# Side-Chain Replacements in an Antibody Fv Against a Bacterial Abortive Phage Infection Protein

The target is a bacterial abortive phage infection protein: MNEEKMINEVLDKLKNGEISEYYVSKDKFLSFRSVLVKRPDFKHFRGIAQRGGDVIYRYLETPRS

The starting Fv, with each chain numbered sequentially, is: VH: QVQLVQSGAEVKKPGSSVKVSCKASGGTLSKSIISWVRQAPGQGLEWMGWIVVPVGTTNYAQKFQGRVIITADESSNTAYMELNSLKSEDTAVYYCAKNVRLPLPGDPESYVNVMGIWGQGTMVTVSS VL: DIVLTQTPLSLPVSLGDQASISCRSSQSLLSPGGISNLHWYLQKPGQSPKLLIYKVSNRASGVPDRFSGSGSGTDFTLKISRVEAEDLGVYFCSQITVNPPITFGAGTKLELK

Modelled complex:
């Protein structure tokens, strides 16, 4: 519950342009993604895989197809 | 092209308040982040705070906490900055600035938000 | 708050000179993507600041290619390969790490000798 609110706040900050990217460690990737995929706008977010399994998220103006 | 037009110069007494307006034309503020930045005579730039208009949340620099109120009225496409309990050191030009979305080289579907459109500035003079 | 220190504070030049302005951050400005949120503004006399360079090295629209930015971490540089009269004014670096506050350097005045 508290984690889901925090993740949604971060996703909102990406959407509103308060931050341009967000780094998710591999330990937290699955919990982060589980919240993300529930959102109506989830196709606007791109995960960019890093070495070691970490992911950087960015917001796209045009959603992924 | 978005333009920001600010209200006119003001002369205020210590202890009073000022409210500066920043009206957008050629685009809407409804998806914008609007900052207020001031510049005392002969000095550098000082960020005061911003409003994230879509959600109405604000963030203020610690120096201005409790004295500054930043608001936006989407129906009039206007942002406002109110500074209370004015002191002589608040004499400055006050700018509004809108974030613009700029492309990242190498990832053109992504963007960054940067203060890219500035109002003309509003001189506020505080004198006894 | 993160302090940005610009050097020099005044930079007298002749037209056609190369100019170099330094911005040093009190803390690392590394971002998750590896490129810092370090921006440059030019304020010409009597005008509002205008965005010149964003995210270290990317020129804003309409900015001539004689302007270039570089650096990472704590040390950043703005270079002008051949100064023109329209380049005169005060240059400010600016940063935001992840969240506010946004902070500015004190400025570097580019002026004729």
């Amino acid at each position: 519950m508290n984690e889901e609110k925090m993740i949604n706040e971060v996703l909102d900050k990406l959407k509103n342009g308060e931050i341009s990217e967000y780094y998710v460690s591999k330990d937290k990737f699955l919990s982060f993604r589980s919240v993300l995929v529930k959102r109506p706008d989830f196709k606007h977010f791109r995960g960019i895989a890093q070495r070691g399994g970490d992911v950087i998220y960015r917001y796209l103006e045009t959603p992924r197809s | 092209q978005v333009q920001l037009v600010q209200s006119g110069a003001e002369v205020k007494k210590p202890g009073s308040s000022v409210k500066v307006s920043c009206k957008a034309s050629g685009g809407t503020l409804s998806k914008s982040i609007i900052s207020w930045v001031r510049q005392a005579p002969g000095q550098g730039l000082e960020w005061m705070g911003w409003i994230v208009v879509p959600v109405g949340t604000t963030n203020y620099a610690q120096k201005f906490q409790g004295r500054v109120i930043i608001t936006a009225d989407e129906s009039s496409n206007t942002a406002y900055m109110e500074l209370n309990s004015l002191k002589s050191e608040d004499t400055a030009v006050y700018y509004c600035a809108k974030n613009v979305r700029l492309p990242l080289p190498g990832d053109p579907e992504s963007y960054v938000n940067v203060m890219g459109i500035w109002g003309q500035g509003t001189m506020v003079t505080v004198s006894s | 708050d993160i302090v940005l220190t610009q050097t020099p504070l005044s930079l007298p030049v002749s037209l056609g000179d190369q100019a170099s302005i330094s911005c040093r951050s009190s803390q690392s400005l590394l971002s998750p993507g590896g490129i810092s949120n370090l921006h440059w503004y030019l304020q010409k006399p009597g005008q509002s600041p205008k965005l010149l360079i964003y995210k270290v090295s990317n020129r804003a629209s309409g900015v001539p290619d004689r302007f270039s930015g570089s650096g990472s971490g704590t040390d950043f540089t703005l270079k002008i390969s051949r100064v023109e009269a329209e380049d005169l004014g005060v240059y400010f670096c600016s940063q935001i790490t992840v969240n506010p506050p946004i902070t500015f350097g004190a400025g570097t005045k580019l002026e004729l000798k």

All structures and effects of sequence changes described here are computed predictions rather than measurements.

## 1. Phenylalanine in place of heavy Tyr111

Heavy Tyr111, in CDR-H3, rests against target Tyr59 and Glu61. Next to the starting design, the phenylalanine variant is predicted to bind better, and it becomes the template for further replacements.

The ring keeps both contacts and adds target Gly17, which heavy Ile33 releases. Heavy Arg101 and Asn113 gain hydrogen bonds to the target backbone at Lys15 and Asn16, respectively. Removing the hydroxyl may let the loop settle more closely.

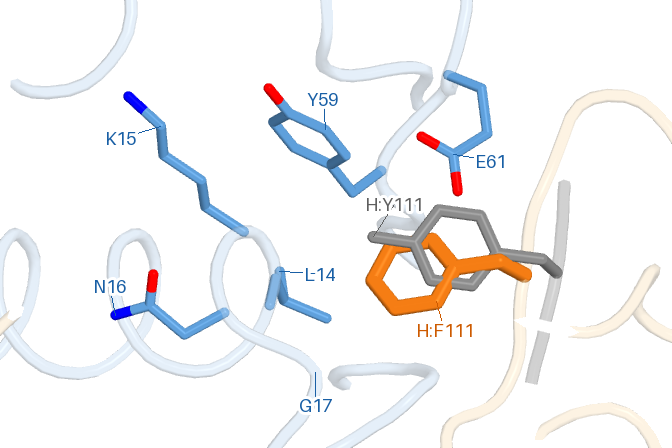
Phenylalanine (orange) in place of heavy Tyr111 (gray), with target residues including Gly17, Tyr59 and Glu61 (blue). These views use one predicted model apiece and draw its polar contacts as dashes; the text counts only contacts that most of the models share.

## 2. Glutamate in place of heavy Asp107

Heavy Asp107, in CDR-H3, forms salt bridges with target Arg46 and Arg58. This replacement likely leaves the binder far looser than the template.

Glutamate bridges only to target Arg58, and heavy Leu104 loses its contact with that arginine. Since the charge is unchanged, the extra methylene probably misplaces the carboxylate for reaching both partners.

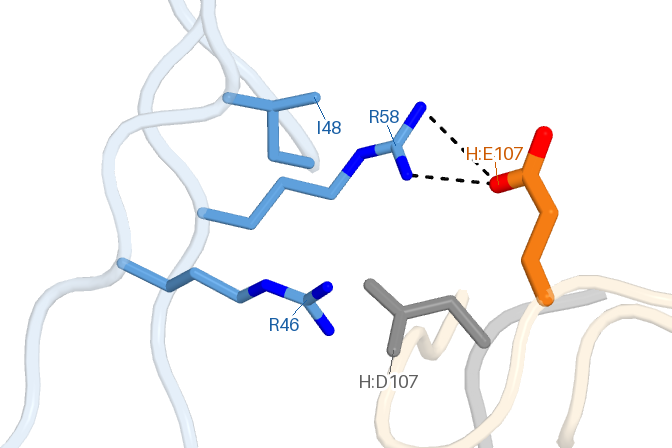
Glutamate in place of heavy Asp107, with target Arg46, Ile48 and Arg58.

## 3. Alanine in place of light Gly33

The backbone of light Gly33, in CDR-L1, hydrogen-bonds to target Glu21. Once alanine is introduced, the modelled interaction weakens.

That bond survives, but heavy Glu109 and Asn113 each lose one to the target backbone. The loop may need glycine's small size or conformational freedom.

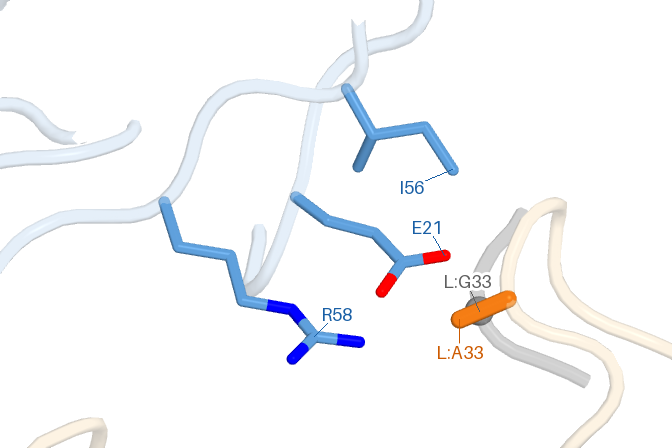
Alanine in place of light Gly33, with target Glu21, Ile56 and Arg58.

## 4. Arginine in place of heavy Ser110

Heavy Ser110, in CDR-H3, hydrogen-bonds to target Arg46 and lies against Arg58. The replacement greatly hurts predicted binding.

Arginine gains a salt bridge to target Glu21, but gives up the Arg46 bond and brings positive charge close to Arg58. Repulsion and bulk plausibly outweigh the new pairing.

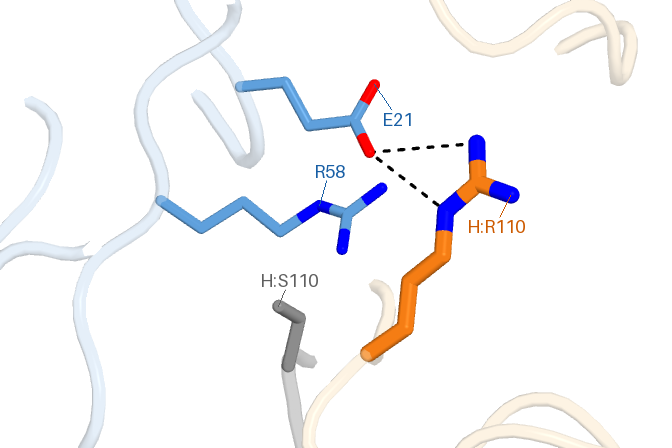
Arginine in place of heavy Ser110, with target Glu21 and Arg58 and the earlier binder superimposed on the new pose.

## 5. Phenylalanine in place of heavy Pro54, isoleucine in place of light Val98

Heavy Pro54 (CDR-H2) contacts target Asn16, while light Val98 (CDR-L3) grazes target Glu18 and Ile19. With both replacements in place, binding is expected to be much weaker than for the template.

Phenylalanine finds no lasting contact, and isoleucine remains peripheral. The added bulk appears to bring no useful packing, although neither change can be blamed individually.

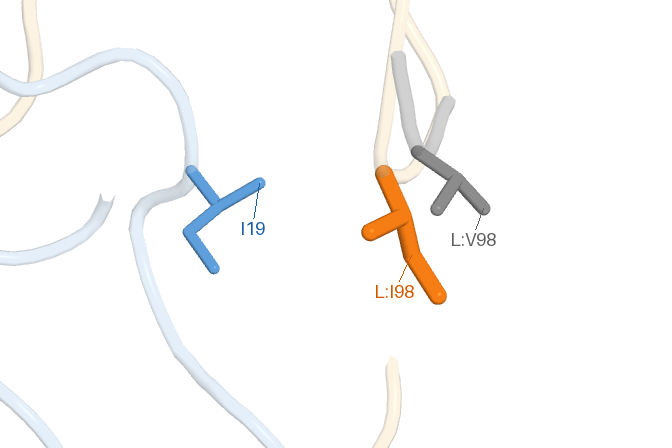
Isoleucine in place of light Val98, with target Ile19.

## 6. Histidine in place of light Asn99

Light Asn99, in CDR-L3, has no stable contact with the target. The prediction for the histidine variant is that it binds worse.

Histidine also stays unengaged, and heavy Pro54 parts from target Asn16. The contacts offer no clear explanation.

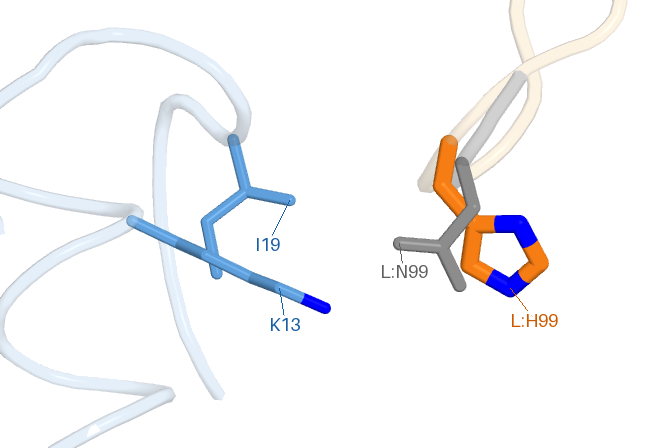
Histidine in place of light Asn99, with target Lys13 and Ile19.

## 7. Tyrosine in place of heavy Asn113

Heavy Asn113, in CDR-H3, hydrogen-bonds to the backbone of target Asn16 and Gly17. Compared with the template, the tyrosine variant is predicted to bind far worse.

The ring lies against target Gly17 but makes neither bond, and heavy Arg101 and Glu109 also lose bonds to the target backbone. A compact amide probably fits this stretch of main chain better.

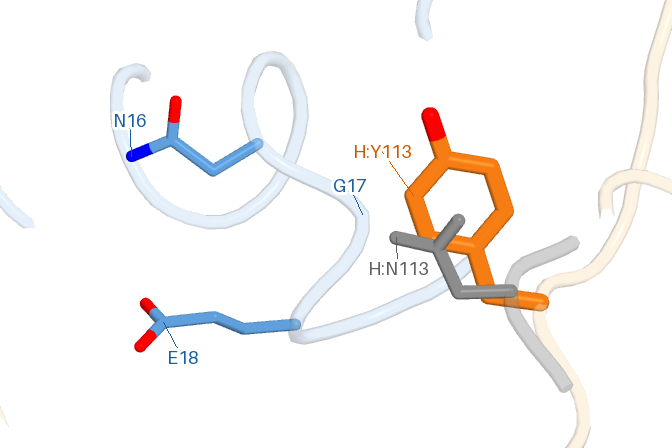
Tyrosine in place of heavy Asn113, with target Asn16, Gly17 and Glu18.

## 8. Tyrosine in place of heavy Leu104, glycine in place of heavy Phe111

Within CDR-H3, heavy Leu104 leans on target Arg58, and heavy Phe111 on target Gly17, Tyr59 and Glu61. This step yields a binder computed to be tighter, which becomes the template.

Tyrosine both packs against and hydrogen-bonds to target Glu21 and Arg58, whereas glycine only skims the surface. Heavy Arg101 trades its backbone bond at target Lys15 for one at Tyr59. A ring with a polar tip plausibly suits this charged patch, and glycine may let the loop adjust, but their contributions cannot be separated.

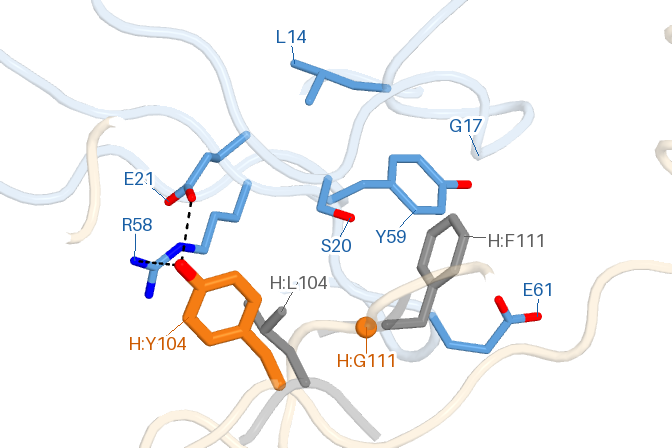
Tyrosine and glycine in place of heavy Leu104 and Phe111, with target residues including Glu21, Arg58 and Tyr59.

## 9. Leucine in place of heavy Ile33, aspartate in place of heavy Val55

Heavy Ile33 (CDR-H1) sits against target Glu18, and heavy Val55 (CDR-H2) brushes target Asn16. Once both are replaced, the predicted interaction weakens.

The new residues keep the same contacts, and heavy Asn113 even gains a backbone hydrogen bond to target Ser20, leaving the decline unexplained.

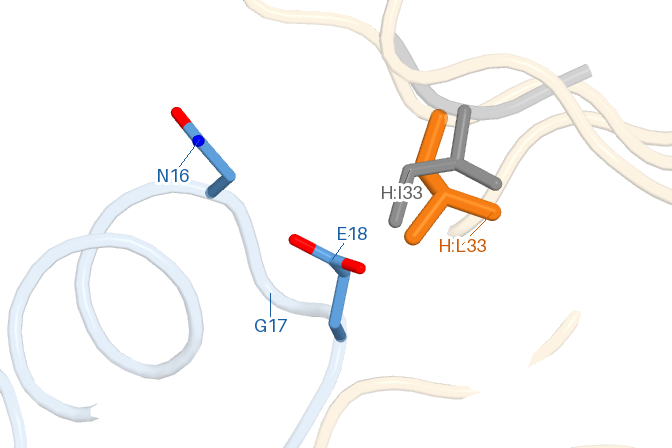
Leucine in place of heavy Ile33, with target Asn16, Gly17 and Glu18.

## 10. Arginine in place of heavy Tyr104, threonine in place of light Pro32

Heavy Tyr104 bonds to target Glu21 and Arg58, while light Pro32 (CDR-L1) nestles against target Glu21, Tyr23 and Ile56. Together, the replacements severely hurt modelled binding.

Arginine forms a salt bridge with target Glu21 and bonds to the Ser20 backbone, but sits close to the positive Arg58. Threonine retains only target Tyr23. Repulsion, lost packing or both may be responsible.

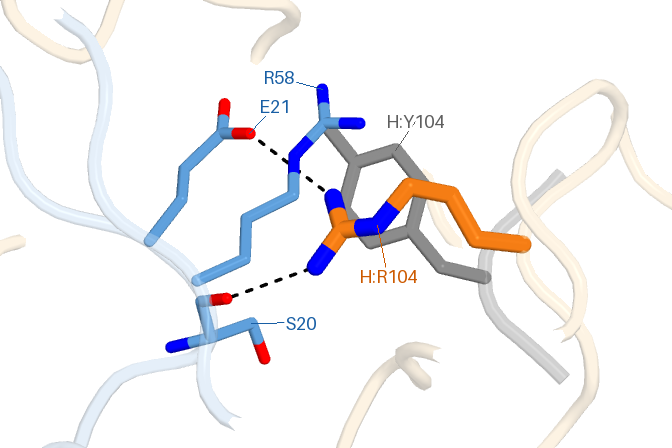
Arginine in place of heavy Tyr104, with target Ser20, Glu21 and Arg58.

## 11. Lysine in place of light Gly33

Light Gly33 still bonds to target Glu21 through its backbone. With lysine in place, expected binding is weaker than for the template.

Lysine reaches target Gln50 and Ile56, but the backbone bond disappears, and light Ser31 and Pro32 also release target Glu21. Together with the alanine result, this suggests that the position accommodates side chains poorly.

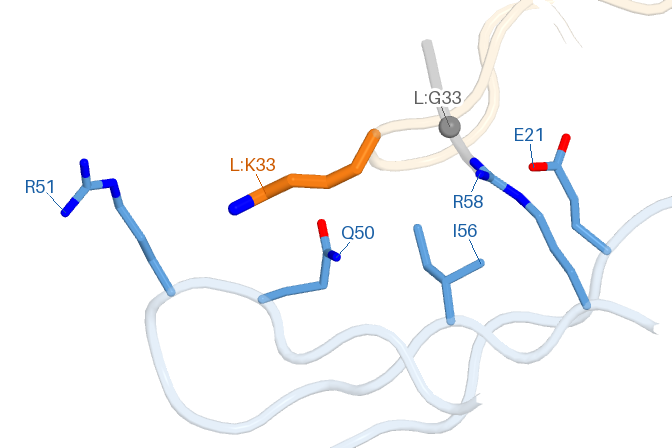
Lysine in place of light Gly33, with target residues including Glu21, Gln50 and Ile56.

## 12. Tyrosine in place of heavy Glu109

Heavy Glu109, in CDR-H3, forms a salt bridge with target Arg46. For the tyrosine variant, the prediction is poorer binding.

The ring makes only glancing contacts, and heavy Ser110 loses its hydrogen bond to target Arg46. The carboxylate may both attract that arginine and hold it in position.

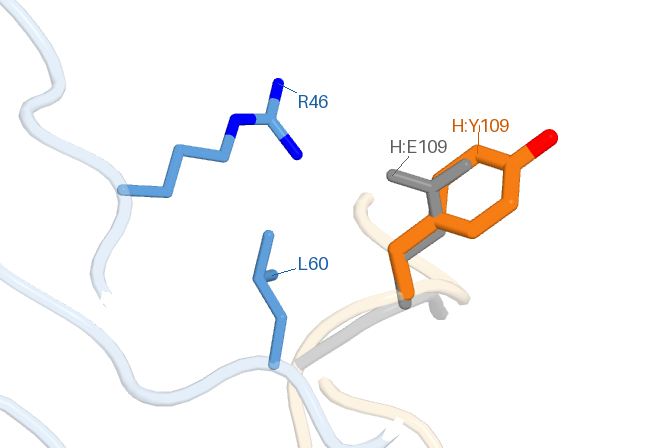
Tyrosine in place of heavy Glu109, with target Arg46 and Leu60.

## 13. Asparagine in place of heavy Asp107

Heavy Asp107 still pairs with target Arg46 and Arg58. Relative to the template, the asparagine variant is predicted to bind far worse.

The two salt bridges give way to a hydrogen bond with target Arg58, and heavy Arg101 and Ser110 lose hydrogen bonds. Asparagine preserves size and glutamate preserves charge, so the position apparently needs both.

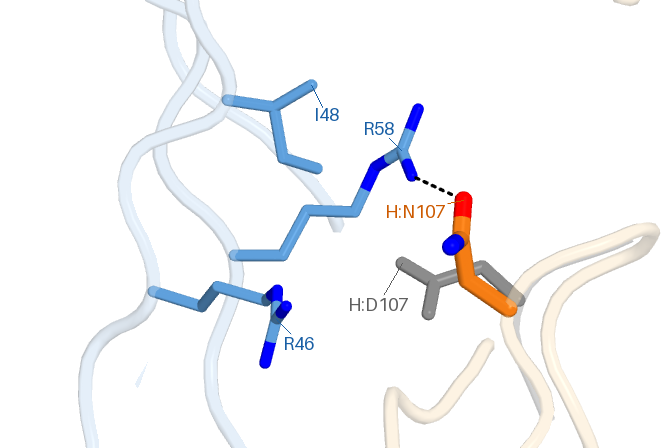
Asparagine in place of heavy Asp107, with target Arg46, Ile48 and Arg58.

## 14. Phenylalanine in place of heavy Ile33

In the template, heavy Ile33 contacts target Glu18. With phenylalanine, the binder is computed to be much looser.

The ring meets target Gly17 instead, with no contact changes elsewhere. It may be too large for the space, though this small shift hardly explains so large a loss.

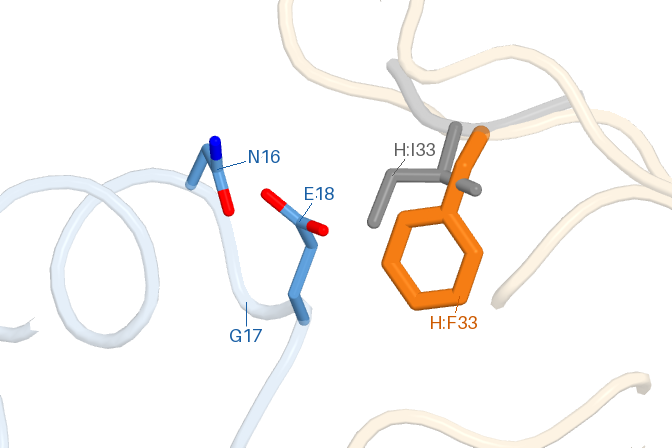
Phenylalanine in place of heavy Ile33, with target Asn16, Gly17 and Glu18.

## 15. Arginine in place of heavy Pro54, leucine in place of heavy Tyr104

Heavy Pro54 now scarcely reaches target Asn16, while heavy Tyr104 engages target Glu21 and Arg58. Once both replacements are introduced, the modelled interaction weakens.

Arginine hydrogen-bonds to target Asn16, but leucine keeps only the packing against target Arg58. This is consistent with tyrosine's hydrogen bonds being useful, although the paired change prevents a firm attribution.

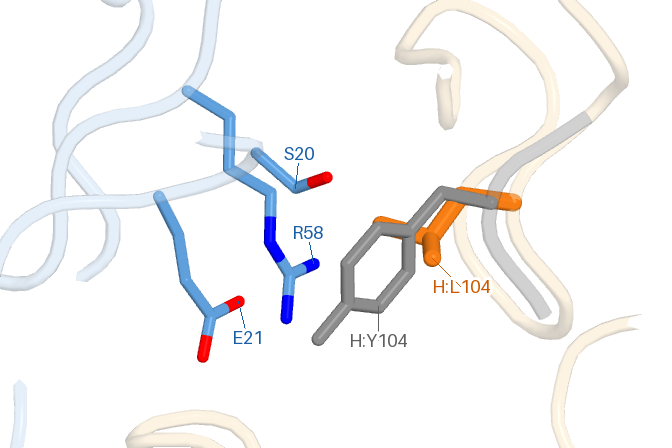
Leucine in place of heavy Tyr104, with target Ser20, Glu21 and Arg58.

## The final design and the target's preferences

The best design is the template from step 8, with tyrosine and glycine in place of the original heavy Leu104 and Tyr111. It is predicted to bind far better than the start, with moderate confidence in the interface.

Its sequence is: VH: QVQLVQSGAEVKKPGSSVKVSCKASGGTLSKSIISWVRQAPGQGLEWMGWIVVPVGTTNYAQKFQGRVIITADESSNTAYMELNSLKSEDTAVYYCAKNVRLPYPGDPESGVNVMGIWGQGTMVTVSS VL: DIVLTQTPLSLPVSLGDQASISCRSSQSLLSPGGISNLHWYLQKPGQSPKLLIYKVSNRASGVPDRFSGSGSGTDFTLKISRVEAEDLGVYFCSQITVNPPITFGAGTKLELK

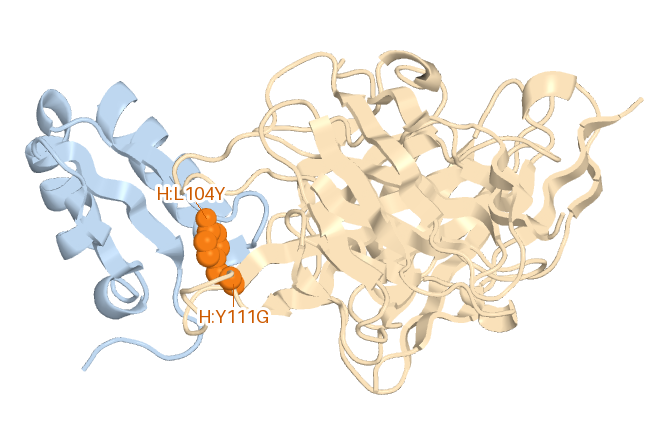
The final complex, with the target pale blue, the binder pale orange and the side chains that differ from the start as orange spheres.

The predictions favor a CDR-H3 that complements target Arg46 and Arg58: a short acid at heavy 107, another acid at 109 and a small polar residue at 110. They also favor heavy Tyr104, spanning target Glu21 and Arg58, in combination with heavy Gly111. Heavy Arg101 pairs with target Glu61 but remains untested.

Along target Asn16 to Glu18, the preferred residues are the compact heavy Asn113 and aliphatic Ile33, beside the untested heavy Trp50 and Val52. Around target Glu21, the predictions favor keeping the light Ser31, Pro32 and Gly33 segment intact, with light Lys55 supplying a salt bridge.

They disfavor positive charge beside target Arg58, aromatic rings at heavy 33, 109 or 113, and a side chain at light 33. Even conservative replacements of heavy Asp107 carry a large predicted cost.